Mutations in a minibinder against a fern lectin-domain protein

The binder covers a surface of strands and loops, rich in aromatic side chains, on a bulb-type lectin domain-containing protein from the fern Adiantum capillus-veneris. It is a helical minibinder of 81 residues.

Target sequence: MSSHLLLLAFQLHLCMYSLLHGSSNAEGALSGLPSSVPLGTSFSSTTQAIWMQSQNTIFQLDLRPWHGIEQYCMGGVRYTYKNPNAFIWSFNTVPEPLVGSNCNLTLRWDGVLAFDLIPTASSTSRVVAWQTPTAGLSVQNLTLQDDGNLVLVDDSGGILWQSFEF

Starting binder: MKEKREILEELIERFKGLPEEIKEELRENVEYMMRGGSEESYKLALRFLYTFFLNDYPYPFKEVNPDIEKIYEDFERLLRE

A model of the two together, with the target as the first chain:
């Protein structure tokens, strides 16, 4: 019983998410999404939910809806064909998200890629939900590769961190 | 590749408690990813199922599934191969 409710809520939530961002068929498809971004780049849930796309267009770095009815900040790399829930990697794995939060993904000037939850209430606490262990490394960009690997690279194209640790 | 498809199907079946409708959705995604027939395609399907297992396989089923730790271990082993 609860499993069917979870599935139904998940599919309805994905449908509503797709409708909210489904205008990308008309407008999003006309604007290129980057496959590589430099240090200092920040993405916000307040401006868009789809942040990067691989050059071959098969993979996207984007937000995903939670299983329930309410949207919260969870995301990763999605395989874009047909099924909007085909994530192949996710940067936050916590079991209970902060409902009603905005979120940012920032490639900080110190080389850290950080995913922050920002409560929309006047509470004071920002939560770093996930970050890479790359502080002080010579990171130059974040790249979503054509195999779906999300990587932090240096000036010579050397990989300093990658989502595919296997 | 037939062996790899069998591995993926066995992994899906090990998600105890998951409704058949959801398992069929997983199979559909896996079949689509596997249509290329390559080792890379197989690894994508593994990553998809592992991501589902980590983030979407509901907590109540995880709590009562006696195979949970072995499933974690098996995913990581298969991805390293």
């Amino acid at each position: 019983m609860s499993s069917h409710l979870l599935l139904l809520a998940f599919q309805l939530h994905l449908c509503m998410y797709s409708l909210l961002h489904g205008s990308s068929n008309a407008e999003g498809a006309l604007s290129g999404l980057p496959s590589s971004v430099p240090l200092g780049t920040s993405f916000s849930s307040t401006t868009q939910a789809i942040w990067m796309q691989s050059q071959n267009t098969i993979f996207q770095l984007d937000l995903r809806p939670w299983h329930g009815i309410e949207q919260y900040c969870m995301g990763g790399v999605r395989y874009t064909y047909k099924n909007p829930n085909a994530f192949i990697w996710s940067f936050n794995t916590v079991p209970e998200p902060l409902v009603g939060s905005n979120c940012n993904l920032t490639l900080r000037w110190d080389g850290v890629l950080a995913f922050d939850l920002i409560p929309t209430a006047s509470s004071t606490s920002r939560v770093v939900a996930w970050q890479t262990p790359t502080a002080g490394l010579s990171v130059q960009n974040l790249t979503l590769q054509d195999d779906g690997n999300l990587v932090l690279v240096d000036d010579s194209g050397g990989i300093l961190w990658q989502s595919f640790e296997f | 590749m037939k062996e790899k498809r069998e591995i993926l199907e066995e992994l899906i079946e090990r998600f105890k408690g998951l409704p058949e409708e959801i398992k069929e959705e997983l199979r559909e995604n896996v079949e689509y990813m596997m249509r290329g027939g390559s080792e890379e395609s197989y690894k994508l399907a593994l990553r998809f199922l592992y991501t589902f297992f980590l983030n979407d396989y509901p907590y109540p089923f995880k709590e009562v599934n006696p195979d949970i730790e072995k499933i974690y271990e098996d995913f990581e082993r298969l991805l390293r191969e």

Nothing here is measured: the structures and the outcomes are all computed predictions. Each candidate carries one mutation and is compared with the reference, the best design up to that point.

In the first candidate, phenylalanine 48 to glycine makes the binder far worse at holding the target, according to the prediction. Phe48, in helix 3, rests against target Ala86, and with glycine there the binder cannot be placed reliably. Glycine has no side chain and favors helices poorly, so the mutation probably both empties a packing site and loosens the helix. The starting design remains the reference.

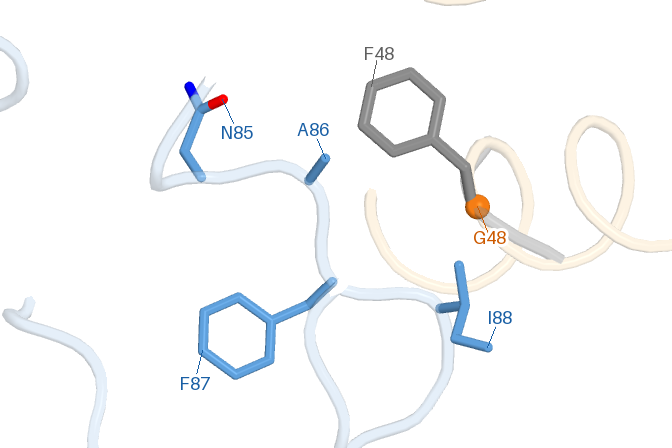
Phenylalanine 48 to glycine, overlaid on the reference pose, with the old side chain in gray, the new residue in orange and target Asn85, Ala86, Phe87 and Ile88 in blue. Each close-up shows one of several predicted models, with close polar atoms joined by dashes; the text goes by what most predictions agree on, which may be fewer bonds.

For leucine 79 to isoleucine, the computed call is weaker binding. In helix 5, Leu79 lies against target Phe166. Isoleucine makes no lasting contact, and binder Glu76 and Arg80 lose their hold on the same ring. Branching next to the backbone may fit this spot less well and disturb the helix's approach. Leucine stays.

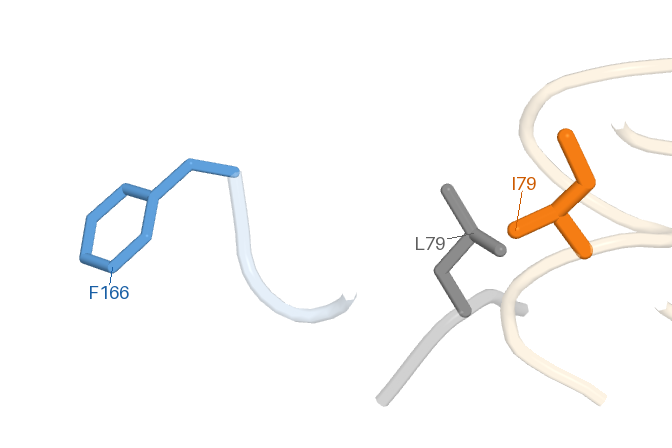
Leucine 79 to isoleucine, beside target Phe166.

The mutation arginine 47 to glutamine leaves predicted binding greatly diminished. From helix 3, Arg47 lies against target Ile88 and Phe164 and hydrogen-bonds to the backbone of Phe166. The candidate has no dependable position on the target and is dropped. Glutamine can also donate hydrogen bonds, but it is shorter and uncharged, and probably cannot do both of arginine's jobs.

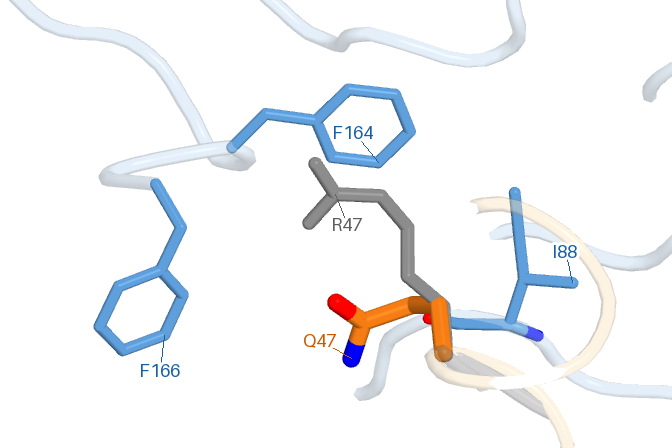
Arginine 47 to glutamine, overlaid on the reference pose, with target Ile88, Phe164 and Phe166.

Glutamate 25 to tyrosine pushes modelled binding sharply downward. Glu25, in helix 2, has no persistent contact with the target in the reference, and the tyrosine only grazes target Pro84, Asn85 and Ala86. These contacts do not explain so large a loss. The mutation is not kept.

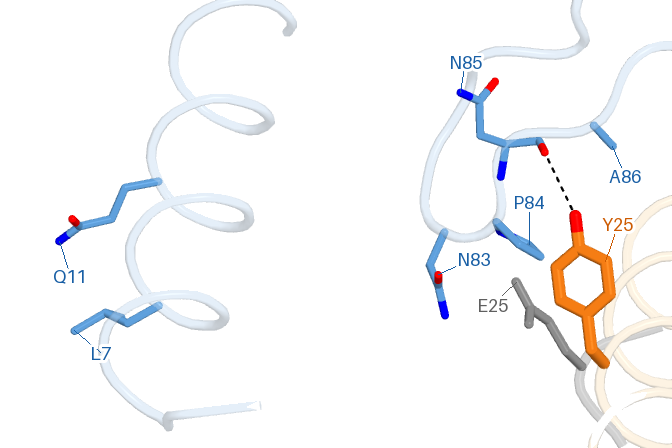
Glutamate 25 to tyrosine, with target Asn83, Pro84, Asn85 and Ala86.

If the binder acquires proline 19 to leucine, the complex is expected to be far less stable. Pro19 sits in a loop and has no regular partner on the target, yet without it the prediction finds no convincing arrangement of the two proteins. Proline restricts the backbone, so it may help set the path into helix 2. The reference keeps it.

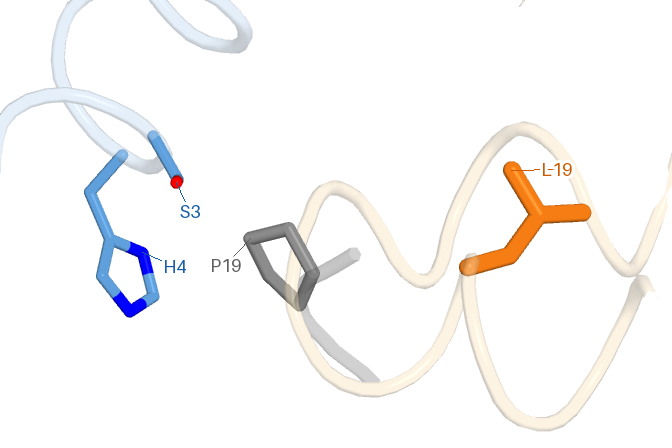
Proline 19 to leucine, overlaid on the reference pose, with target Ser3 and His4.

According to the prediction, arginine 47 to phenylalanine gives the binder a much poorer hold on the target. Where arginine meets target Ile88, Phe164 and the Phe166 backbone, this candidate has no trustworthy placement at all. A ring might suit those hydrophobic neighbors, but it cannot donate the hydrogen bond. Together with the glutamine result, this suggests that the site needs arginine's long reach and charged tip. Arg47 stays.

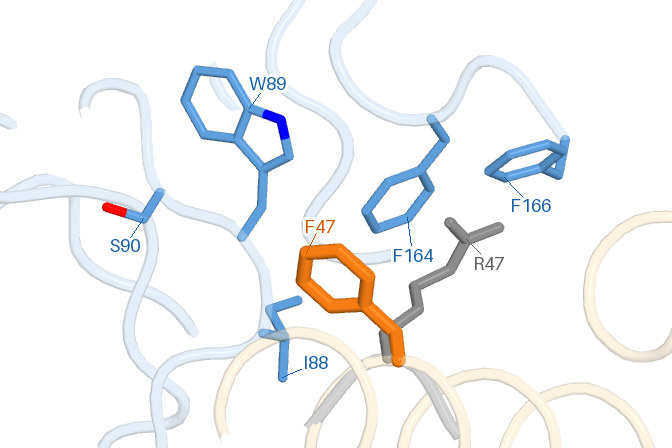
Arginine 47 to phenylalanine, overlaid on the reference pose, with target Ile88, Trp89, Phe164 and Phe166.

For glutamate 25 to arginine, the predicted call is far worse. The glutamate has no steady contact to lose, but with arginine the binder's position becomes uncertain. Both arginine and tyrosine add bulk and remove a negative charge here. Either change could matter, and the contacts do not settle the cause. The reference is unchanged.

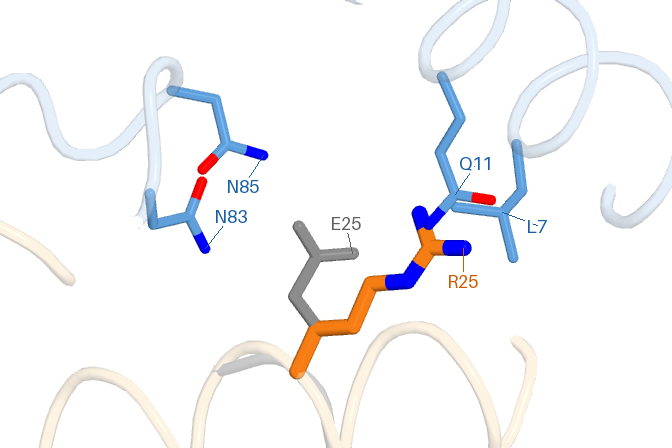
Glutamate 25 to arginine, overlaid on the reference pose, with target Leu7, Gln11, Asn83 and Asn85.

With the mutation asparagine 29 to threonine, predicted binding is greatly enhanced. Asn29, in helix 2, hydrogen-bonds to target Asn83. Threonine keeps a hydrogen bond to that residue and also packs against target Tyr81. It carries both a hydroxyl and a methyl group, which probably suits a spot where an amide lies near an aromatic ring. This candidate becomes the reference, and Thr29 is carried forward.

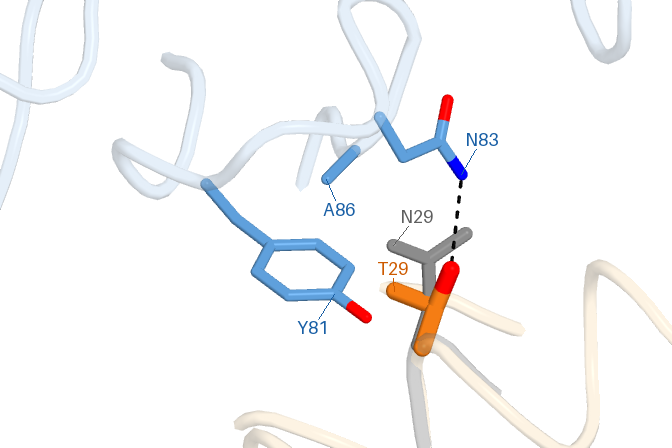
Asparagine 29 to threonine, with the earlier binder overlaid on the candidate's pose beside target Tyr81, Asn83 and Ala86.

Basically, phenylalanine 48 to tyrosine moves predicted binding neither up nor down. The ring still rests on target Ala86, the tyrosine adds a hydrogen bond to target Asn83, and the binder shifts on the surface. The new bond may only repay the cost of taking a hydroxyl out of water. Set beside the glycine result, this suggests that the ring is the important part. The reference retains Phe48.

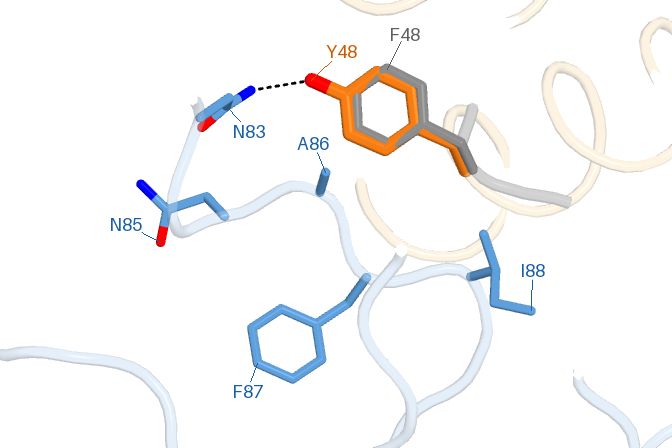
Phenylalanine 48 to tyrosine, with target Asn83, Ala86, Phe87 and Ile88.

Assuming the binder takes on arginine 35 to tyrosine, the complex is predicted to be less stable. In the current reference, Arg35 of helix 2 hydrogen-bonds to target Tyr79, whereas the new tyrosine finds no steady partner. A rigid ring probably cannot follow the path of the flexible arginine, which is kept.

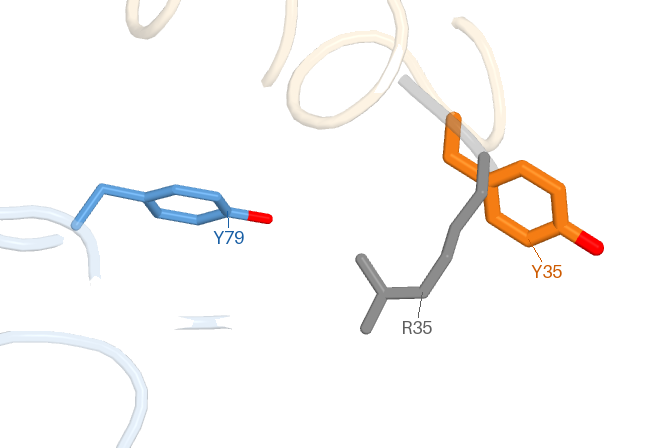
Arginine 35 to tyrosine, beside target Tyr79.

The prediction has leucine 44 to valine making the binder better at holding the target. In the reference, Leu44 of helix 3 touches target Phe59, while valine meets both Phe59 and target Tyr79. The shorter, branched side chain may let the helix settle more snugly against these rings. The candidate becomes the reference, now with both Thr29 and Val44.

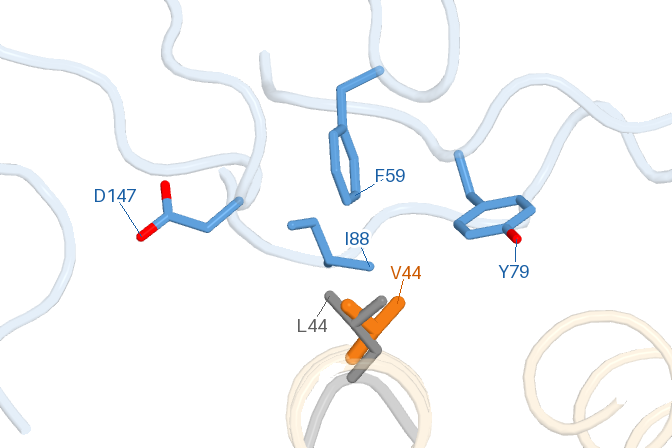
Leucine 44 to valine, with target Phe59, Tyr79, Ile88 and Asp147.

On tyrosine 32 to tryptophan, the computed call is worse. Tyr32, in helix 2, lies against target Tyr79 and Tyr81, and tryptophan keeps both partners. Elsewhere, however, binder Pro58 loses its contact with target Leu12. The larger ring may alter how the binder is seated, although the local contacts show no clear cause. Tyr32 stays.

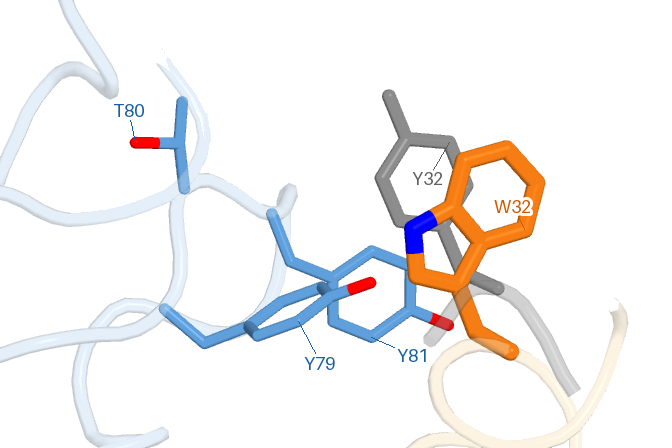
Tyrosine 32 to tryptophan, with target Tyr79, Thr80 and Tyr81.

In the candidate with tyrosine 32 to isoleucine, modelled binding is severely diminished. Isoleucine only brushes target Tyr79 and Tyr81, and the losses spread: binder Thr29 leaves target Tyr81, binder Arg35 loses its hydrogen bond to target Tyr79, and binder Pro58 parts from target Leu12. Since a larger ring and a smaller aliphatic group both fare worse, tyrosine appears to have the size and shape that hold this patch together. The reference stands.

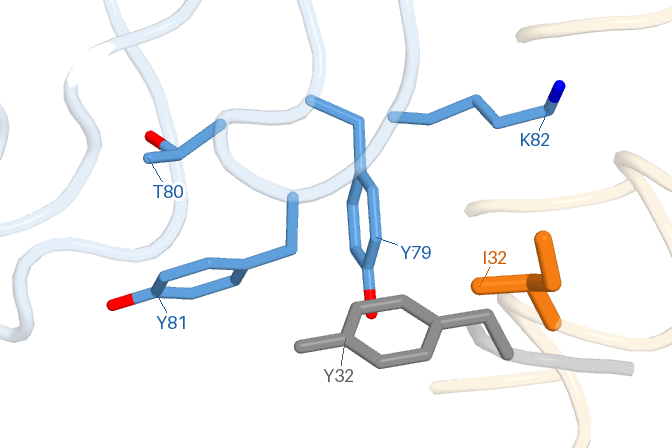
Tyrosine 32 to isoleucine, with target Tyr79, Thr80, Tyr81 and Lys82.

Glutamate 28 to tyrosine drives predicted binding steeply downward. Glu28, in helix 2, forms a salt bridge with target Lys82, while the uncharged tyrosine holds no contact. Binder Thr29 also loses its hydrogen bond to target Asn83, and binder Pro58 comes away from target Leu12. New packing of binder Ile22 and Phe52 against target Cys15 does not make up the difference. The charge pair probably helps align helix 2, and Glu28 is retained.

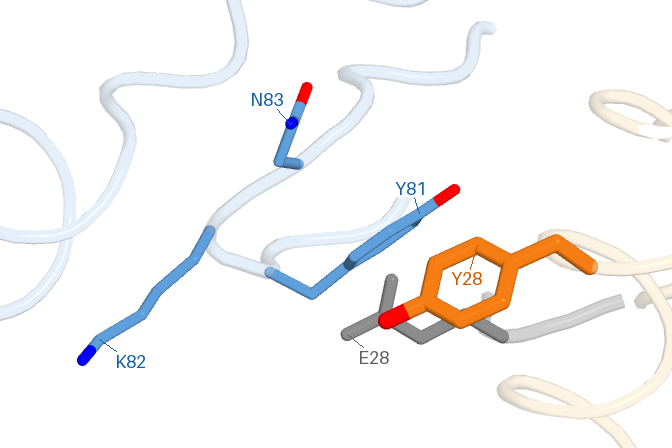
Glutamate 28 to tyrosine, with target Tyr81, Lys82 and Asn83.

Should the binder acquire proline 58 to valine, the complex is expected to be about as stable as before. This loop position gives up its contact with target Leu12, while the neighboring binder Tyr59 gains one with target Leu7. One hydrophobic contact may stand in for the other, which also cautions against blaming earlier losses on Pro58 alone. The mutation is not carried forward.

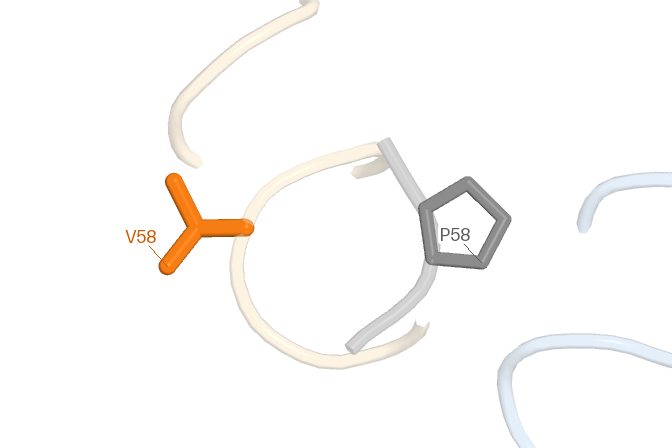
Proline 58 to valine, with the earlier binder overlaid on the candidate's pose and no target residue close enough to draw.

The best design overall carries asparagine 29 to threonine and leucine 44 to valine. It is predicted to bind far better than the starting binder, and its interface is modelled with confidence.

Final binder: MKEKREILEELIERFKGLPEEIKEELRETVEYMMRGGSEESYKVALRFLYTFFLNDYPYPFKEVNPDIEKIYEDFERLLRE

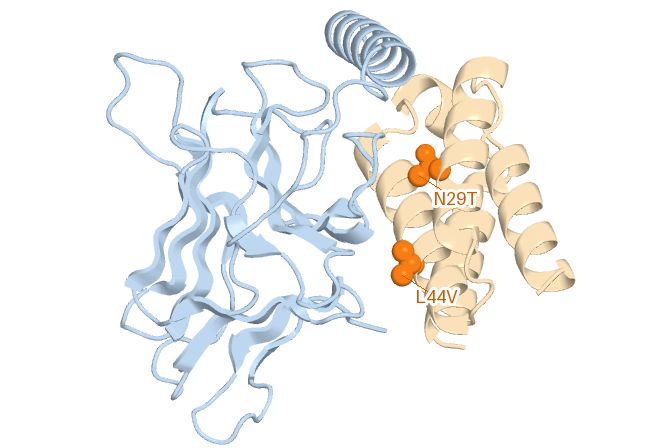
The whole final complex, with the target in pale blue, the binder in pale orange and the side chains of binder Thr29 and Val44 as orange spheres.

The predictions favor a binder whose helix 2 fits closely against the target stretch from Tyr79 to Asn83. That means a negative charge at position 28 for target Lys82, a small side chain at 29 that can both pack and hydrogen-bond, tyrosine at 32 against target Tyr79 and Tyr81, and a long hydrogen-bond donor at 35. On helix 3 they favor a compact hydrophobic residue at 44 for target Phe59 and Tyr79, arginine at 47 to reach the backbone of target Phe166, and phenylalanine or tyrosine at 48 over target Ala86. On helix 5, leucine at 79 suits the ring of target Phe166 better than isoleucine does. Binder Thr51, Asn55 and Asp56 add hydrogen bonds in the final model, but their importance is untested.

The predictions weigh against removing the ring at 48, resizing the side chain at 32, and trading the charged residues at 28, 35 or 47 for aromatic ones, however aromatic the target surface looks. They also favor leaving binder Pro19 and Glu25 alone, even though neither has a steady contact with the target in the starting complex.